The starting design was a 126-residue nanobody (VHH) modelled against an SCP domain-containing protein from Streptomyces. All structures and effects described here came from computation, with no experimental measurement.

Target sequence: MTADSKLAQLAEDFSEDMSLRQFFDHINPDGDSPWERAESAGILDLGGENIARGQSDAQSVMDSWMNSSGHRANILNCSFKRLGVGAHFGDGGPWWTQDFGY

Starting nanobody: EVQLVESGGGLVQPGGSLRLSCAASGRGYRINYMAWYRQAPGKGRELVAGITRRGSTEYADSVKGRFTISRDNAKNTLYLQMNSLRPEDTAVYYCVARAYSLDDDRSPEIAAIEYWGQGTLVTVSS

Modelled complex:
């Protein structure tokens, strides 16, 4: 898997949005799924998304994701070729998003 | 799960046209993206054109201006209008859908599953 700056920006913007609007869900308060958010950012090949809240650093969030079968399945998905990770340190956080592309 | 049924392939002369169709079905899934891929003899599968649920499109450079992808959301059907066909367009064309289960939008992880049709052969030959 290759780091992708567009996916990282998408992930960071979503982490910030979850913090600013105080929600924890793949669907934002406007009803947009990760695919709608990606499309608005010019990304048509989003494959999946992991979110997390509360872990203090990247190692802790990765450990939590790898200990979850659903999150681990996204990380280990061989069809995903690109990834981006973003965090926002705000109220109720830190907020973490990991976005995967084909 | 999502099922895809392609139709419309056949033999056509260079410069001719064909229209491919793909009917999609799948209760409990949301199809966010559909595409046509093709595989020429001895080659890998390559993207031809893709379209999102909202209508944003992408095209391989080799087909821009000649092929048009479209989608009828009411019929859940994908189309590819292929004009000015060339021998290089000879391939098996696959309908592809990327869809997620509607239950996944309530969990802290979400992923699309990629579904492929069986393919329809397009032959462009004199």
């Amino acid at each position: 898997m290759t780091a992708d700056s567009k996916l990282a920006q998408l992930a960071e913007d979503f982490s910030e949005d979850m913090s600013l609007r105080q929600f924890f869900d793949h669907i934002n308060p406007d009803g947009d799924s990760p695919w709608e958010r990606a499309e608005s950012a010019g990304i048509l090949d989003l494959g999946g998304e992991n979110i997390a809240r509360g872990q203090s650093d990247a190692q802790s969030v990765m450990d939590s994701w790898m200990n979850s079968s659903g999150h681990r399945a996204n990380i280990l998905n061989c069809s995903f070729k690109r990834l981006g990770v973003g965090a926002h340190f705000g109220d109720g956080g830190p907020w973490w998003t990991q976005d995967f592309g084909y | 799960e999502v099922q895809l049924v392609e139709s419309g392939g056949g033999l056509v002369q260079p410069g001719g046209s064909l229209r491919l169709s793909c009917a999609a079905s799948g209760r409990g899934y949301r199809i966010n993206y559909m595409a046509w891929y093709r595989q020429a003899p001895g080659k890998g599968r390559e993207l031809v054109a893709g379209i999102t649920r909202r209508g944003s499109t992408e095209y391989a450079d080799s087909v821009k201006g000649r092929f048009t992808i479209s989608r009828d959301n009411a019929k859940n059907t994908l189309y590819l209008q292929m004009n000015s066909l060339r021998p290089e367009d000879t391939a098996v064309y696959y309908c592809v859908a990327r869809a997620y289960s509607l239950d996944d939008d309530r969990s802290p992880e979400i992923a699309a599953i990629e579904y492929w049709g069986q393919g329809t052969l397009v032959t462009v030959s004199s």

Residues are numbered sequentially along each chain, not by an antibody scheme. The nanobody's CDR3 lay along a target strand, where Pro108, Ile110 and Ala112 made backbone-to-backbone hydrogen bonds with the target's Ile51, Glu49 and Gly47. Side chains from CDR1 and CDR3 gathered around target Trp35, on a helix, while CDR2 met Glu36 and Glu39 of that helix and Leu44 in a nearby target loop. This design served as the first lead.

The first variant changed Ala111 to Leu in CDR3, where the alanine lightly brushed target Trp35, Gly47, Gly48, Asn74 and Phe80. Next to the current lead, it was predicted to bind worse. No reliable pose emerged, and the enclosed space was probably too small for leucine.

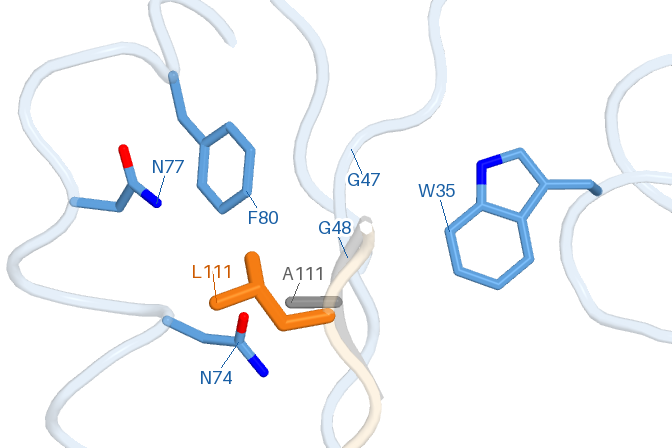
Ala111 to Leu, with the old side chain in gray, the new one in orange and target residues, including Trp35, Asn74 and Phe80, in blue. These views use one predicted model apiece and draw its polar contacts as dashes; the text goes by what most predictions agree on, which may be fewer bonds.

Asn32 to Pro replaced a CDR1 residue that rested against target Trp35. With this replacement, contact with the target was expected to strengthen, and the variant became the current lead. Proline met the same tryptophan. Its nonpolar ring may have suited the indole better than an amide did, or it may have stiffened the loop.

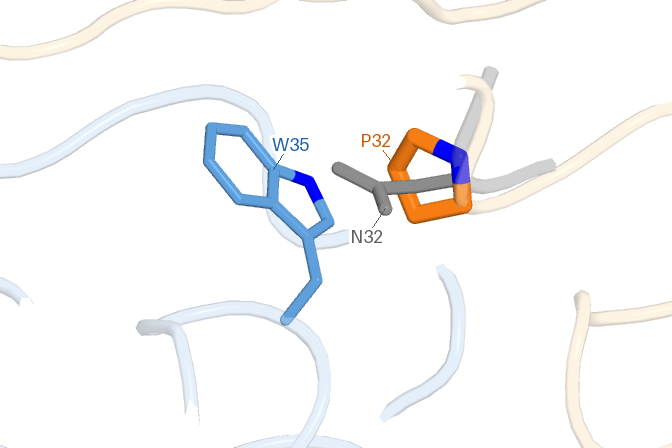
Asn32 to Pro beside target Trp35.

Asp105 to Tyr altered a CDR3 residue lying against target Ile27. The replacement was computed to be neutral for binding and was not kept. Tyrosine still met Ile27. Elsewhere, binder Glu109 gained a hydrogen bond to target His71 and binder Arg54 lost its salt bridge to target Asp32.

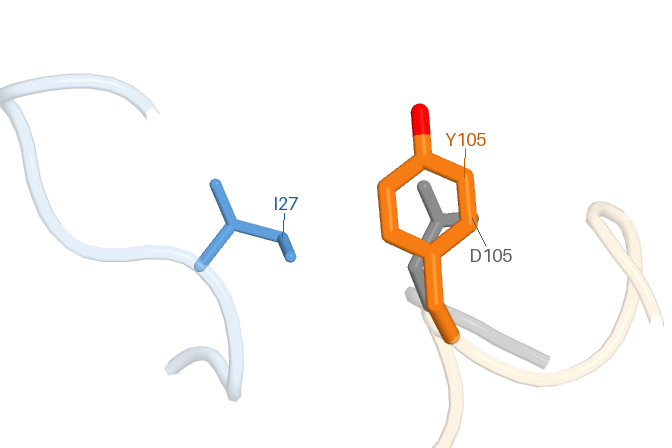
Asp105 to Tyr beside target Ile27.

Tyr33 to Val shortened a CDR1 side chain that only grazed target Leu44. Our calculations indicated that it strongly disfavored complex formation, and the variant could not be placed with confidence. So slight a contact did not explain the loss; the aromatic ring may have supported the nanobody's own loops.

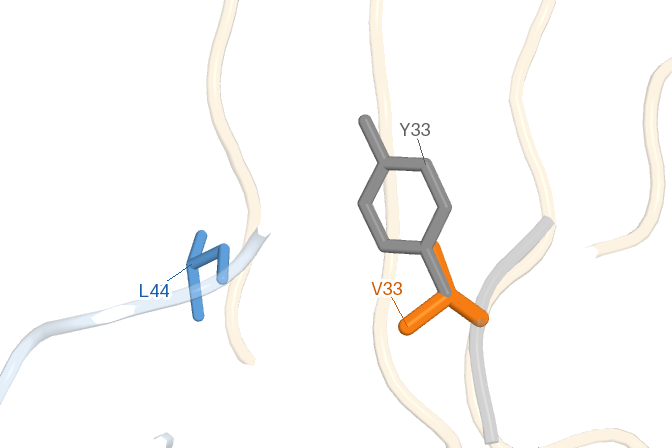
Tyr33 to Val near target Leu44, with the variant laid onto the earlier design's pose.

Ala112 to Trp enlarged the CDR3 residue that sat against target Trp35 and paired with the backbone of Gly47. This variant was predicted to bind far worse than the current lead. It gave no dependable pose, probably because an indole could not fit while the two backbones stayed paired.

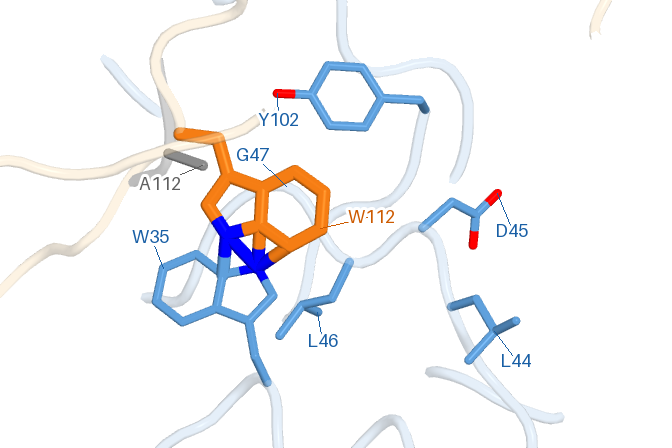
Ala112 to Trp among target Trp35, Leu44, Gly47 and Tyr102.

Ser56 to Asp replaced a CDR2 serine that touched target Glu39 and hydrogen-bonded to it. Binding was expected to persist about unchanged, and serine was retained. Aspartate stayed against Glu39 but lost the hydrogen bond and brought like charges together. Binder Arg54 exchanged its salt bridge to target Asp32 for a hydrogen bond to Ser40, so local adjustment may have absorbed the cost.

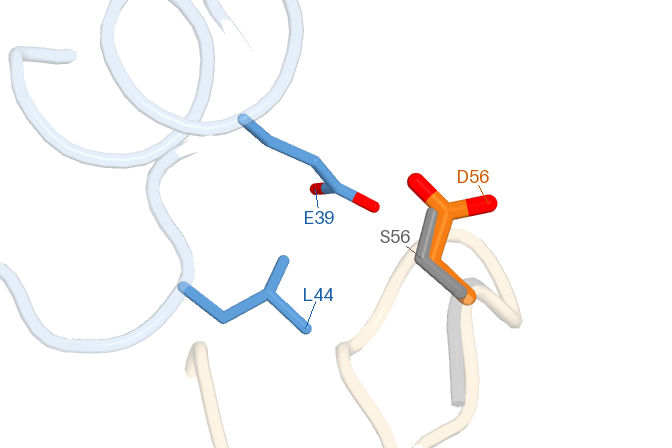
Ser56 to Asp near target Glu39 and Leu44.

Arg54 to Lys changed the CDR2 residue that formed the salt bridge to target Asp32 and leaned on Glu36 and Glu39. It was modelled as neutral for binding, so arginine stayed. Lysine kept both glutamate contacts without the bridge, suggesting that this particular ion pair mattered little.

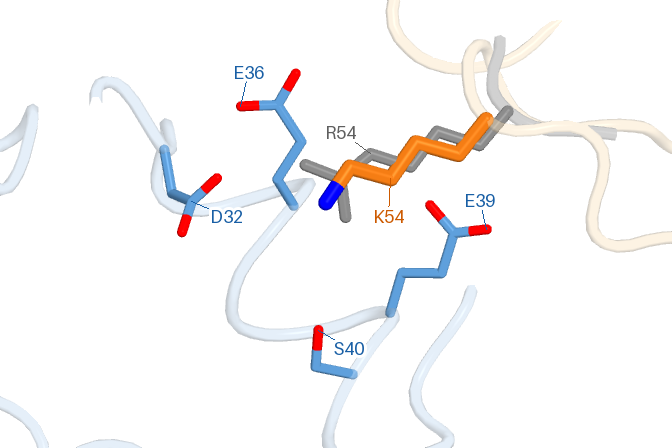
Arg54 to Lys with target Asp32, Glu36, Glu39 and Ser40.

Ile110 to Phe affected a CDR3 residue nestled among target His26, Trp35 and Glu49, with its backbone bonded to Glu49 and Asn74. The calculations indicated that it strongly disfavored complex formation. No trustworthy pose was found. The site probably fitted branched isoleucine too closely to accept a larger, flat ring.

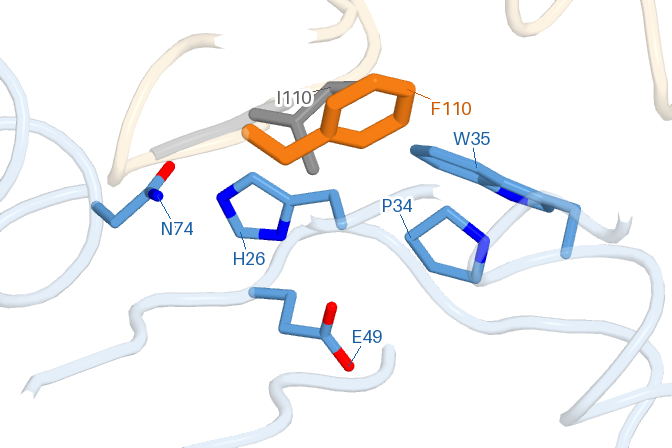
Ile110 to Phe among target His26, Trp35, Glu49 and Asn74.

Glu109 to Ser trimmed a CDR3 residue that lay against Gly70 and His71 on a target helix and bonded through its backbone to target His26. The variant was predicted to bind better than the current lead and took its place, carrying Pro32 forward. Serine made the same contacts, so these did not explain the gain. One possibility was that a small neutral side chain cost less to bury than a carboxylate.

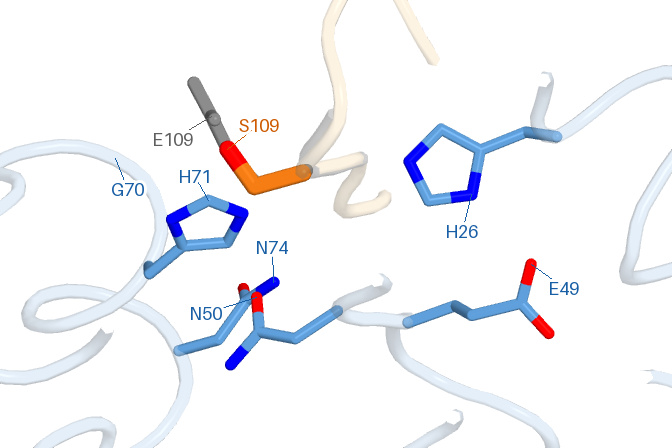
Glu109 to Ser near target His26, Gly70 and His71.

Arg106 to Asn changed a CDR3 residue with no lasting target contact. Binding was expected to stay about the same, and the replacement was dropped. Asparagine did not engage the target either, consistent with a side chain outside the interface.

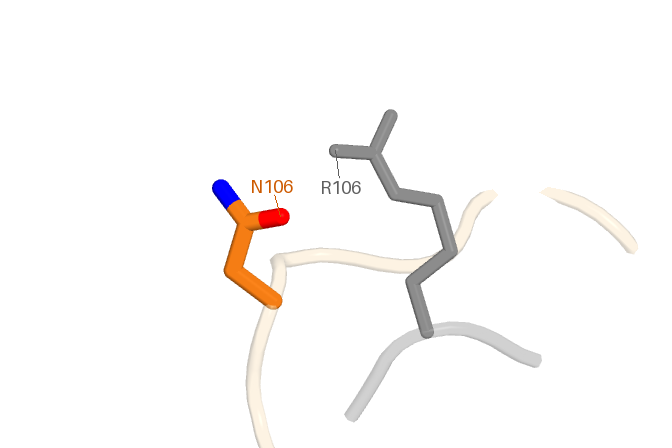
Arg106 to Asn, with the old binder laid onto the new pose and no target residue close enough to draw.

Pro108 to Val replaced a CDR3 ring that rested on target Phe24 and His71, at a position with backbone hydrogen bonds to His26, His71 and Ile51. It was computed to be unfavorable for binding. Valine preserved all these contacts, so the difference may have come from proline's ability to hold the loop in shape.

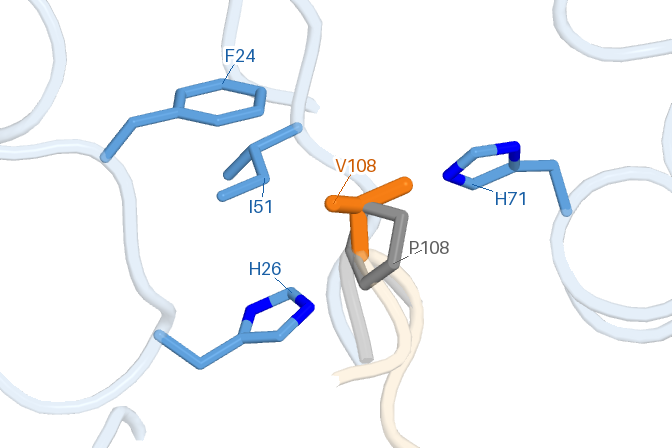
Pro108 to Val with target Phe24, His26, Ile51 and His71.

Ala112 to Thr returned to the alanine that met target Trp35 and the Gly47 backbone. Our calculations indicated that it strongly favored complex formation, and it joined Pro32 and Ser109 in the current lead. Threonine kept both contacts, added a side-chain hydrogen bond to the Gly47 backbone, and bonded to target Tyr102 through both side chain and backbone. Binder Ala111 also settled against target Phe80. A compact residue with a hydroxyl apparently satisfied polar groups along the strand without crowding it.

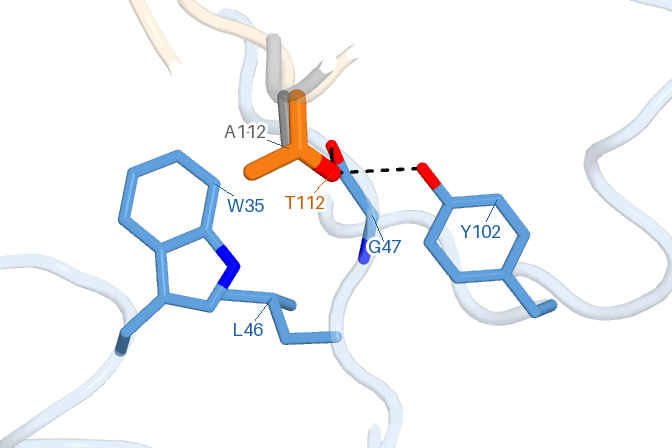
Ala112 to Thr with target Trp35, Leu46, Gly47 and Tyr102.

Tyr33 to Phe removed the hydroxyl from the CDR1 ring that skimmed target Leu44. Next to the current lead, the variant was predicted to bind about equally well, and tyrosine stayed. Phenylalanine made the same faint contact. Taken with the valine result, this suggested that the ring mattered and the hydroxyl did not.

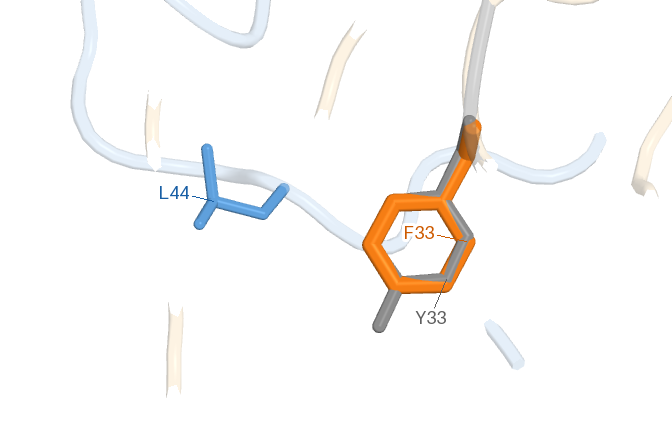
Tyr33 to Phe near target Leu44.

Glu58 to Met replaced an acidic CDR2 residue lying against target Leu44. With methionine in place, contact with the target was expected to weaken. Although hydrophobic, the new side chain scarcely reached the leucine. Either the looser packing or the lost charge could have contributed.

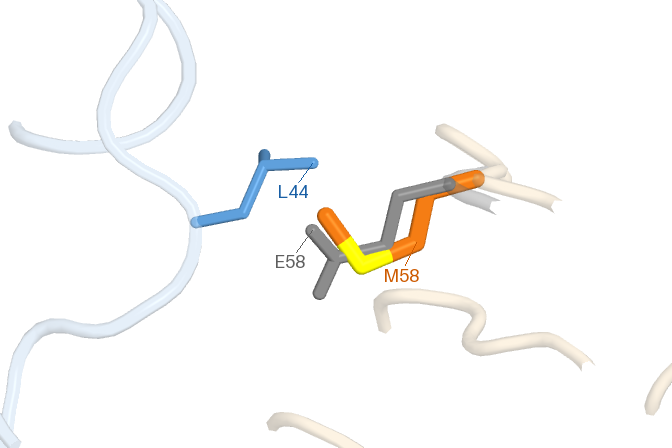
Glu58 to Met beside target Leu44.

Thr112 to Val swapped a hydroxyl for a methyl in the residue that touched target Trp35 and hydrogen-bonded to Gly47 and Tyr102. The swap was modelled as unfavorable for binding. Valine touched all three and kept the backbone pairing, but the other hydrogen bonds disappeared, as did the packing of binder Ala111 against target Phe80. Because the two side chains are similar in shape, the hydroxyl was the likely source of threonine's advantage.

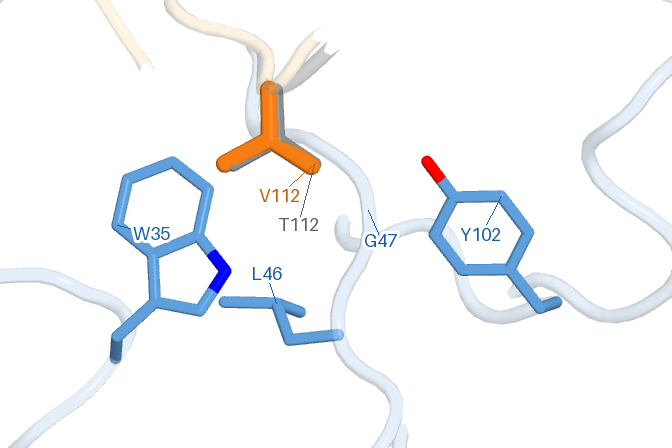
Thr112 to Val with target Trp35, Leu46, Gly47 and Tyr102.

Glu58 to Asp shortened the CDR2 side chain resting on target Leu44. The calculations indicated that it was neutral toward complex formation, and glutamate was kept. Aspartate, like methionine, hardly met the leucine, so the negative charge or polarity probably mattered more than that packing.

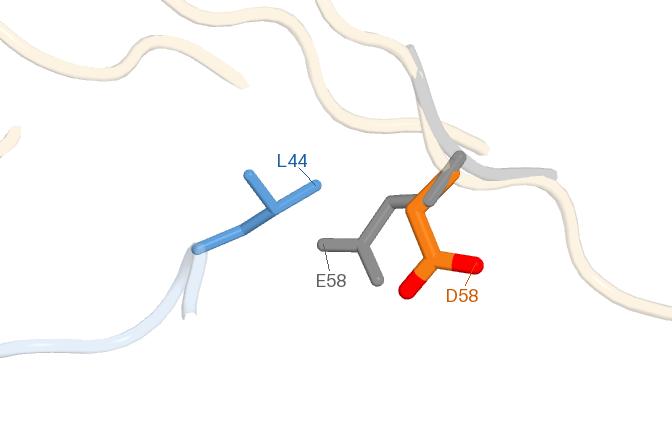
Glu58 to Asp beside target Leu44.

Asp105 to Asn neutralized a CDR3 residue that, in the current lead, only brushed target Asp25, His26 and Ile27. The variant was predicted to bind about as well and was not adopted. Asparagine stayed loosely near Asp25 and Ile27. As with tyrosine, this peripheral position seemed to have no need of its charge.

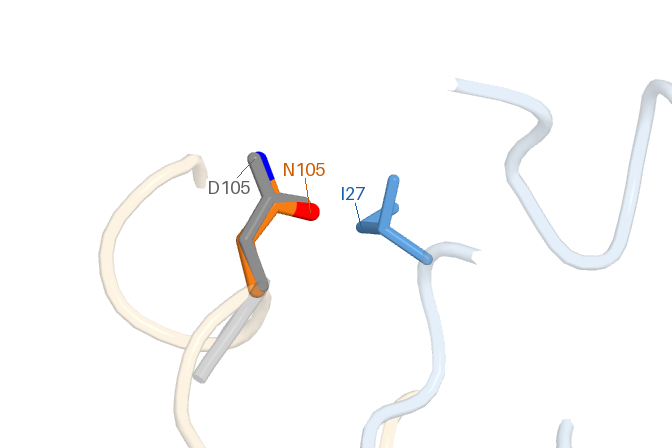
Asp105 to Asn near target Ile27.

Thr52 to Tyr enlarged a CDR2 residue that sat against target Glu39 and hydrogen-bonded to it. Binding was expected to weaken greatly. Tyrosine lost that bond but touched Glu39 and Leu44 and bonded to the target backbone at Leu44 and Asp45. Binder Arg30 gained a salt bridge to target Glu36, and the backbones of binder Arg54 and Gly55 bonded to target Glu39, while binder Ala111 left target Phe80. The added contacts did not account for the outcome; the bulky ring may have shifted the nanobody at the expense of the CDR3 fit.

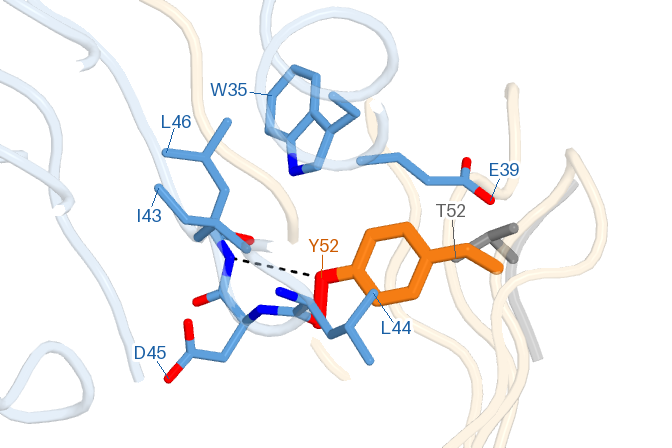
Thr52 to Tyr among target Trp35, Glu39, Leu44 and Asp45.

Thr112 to Trp replaced the threonine that lay on target Trp35 and bonded to Gly47 and Tyr102. It was computed to be highly unfavorable for binding. As when tryptophan replaced alanine here, the pose was uncertain, again suggesting too little room beside the strand.

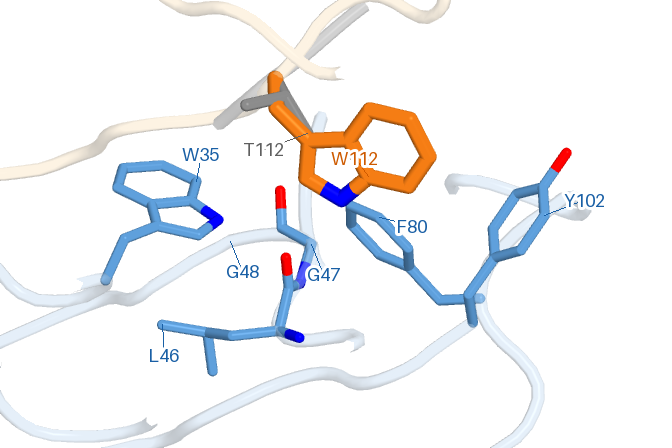
Thr112 to Trp among target Trp35, Gly47, Phe80 and Tyr102.

The best design overall combined Asn32 to Pro, Glu109 to Ser and Ala112 to Thr. Its interface was modelled with confidence, and it was predicted to bind far better than the starting nanobody.

Final nanobody: EVQLVESGGGLVQPGGSLRLSCAASGRGYRIPYMAWYRQAPGKGRELVAGITRRGSTEYADSVKGRFTISRDNAKNTLYLQMNSLRPEDTAVYYCVARAYSLDDDRSPSIATIEYWGQGTLVTVSS

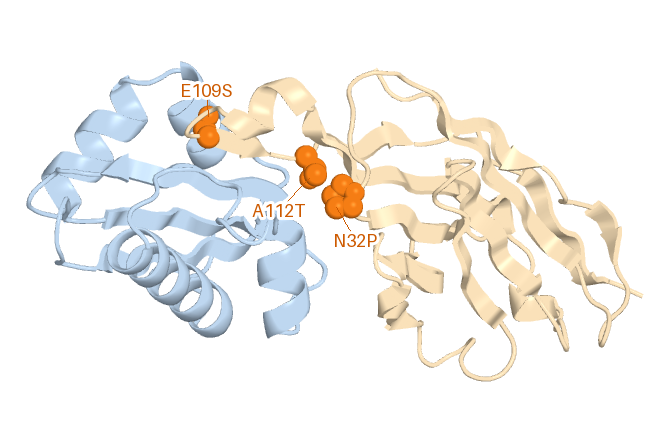
The whole final complex, with the target in pale blue, the binder in pale orange and the side chains that differ from the start as orange spheres.

The predictions favored a binder whose CDR3 backbone paired with target Gly47, Glu49 and Ile51 and carried closely fitting side chains. That meant a rigid proline at 108 against target Phe24 and His71, a small neutral serine at 109, isoleucine at 110 between target His26 and Trp35, and alanine at 111 beside target Phe80. The largest gain came from threonine at 112, whose hydroxyl could reach target Gly47 and Tyr102.

Outside CDR3, the models favored proline at binder position 32 against target Trp35, an aromatic ring at 33, the compact threonine at 52 bonded to target Glu39, and an acidic residue at 58. Binder positions 54, 56, 105 and 106 tolerated the replacements tried without benefiting from them. The predictions argued against large side chains at 52, 110, 111 and 112, and against giving up the ring at 33, the acid at 58, the proline at 108 or the hydroxyl at 112.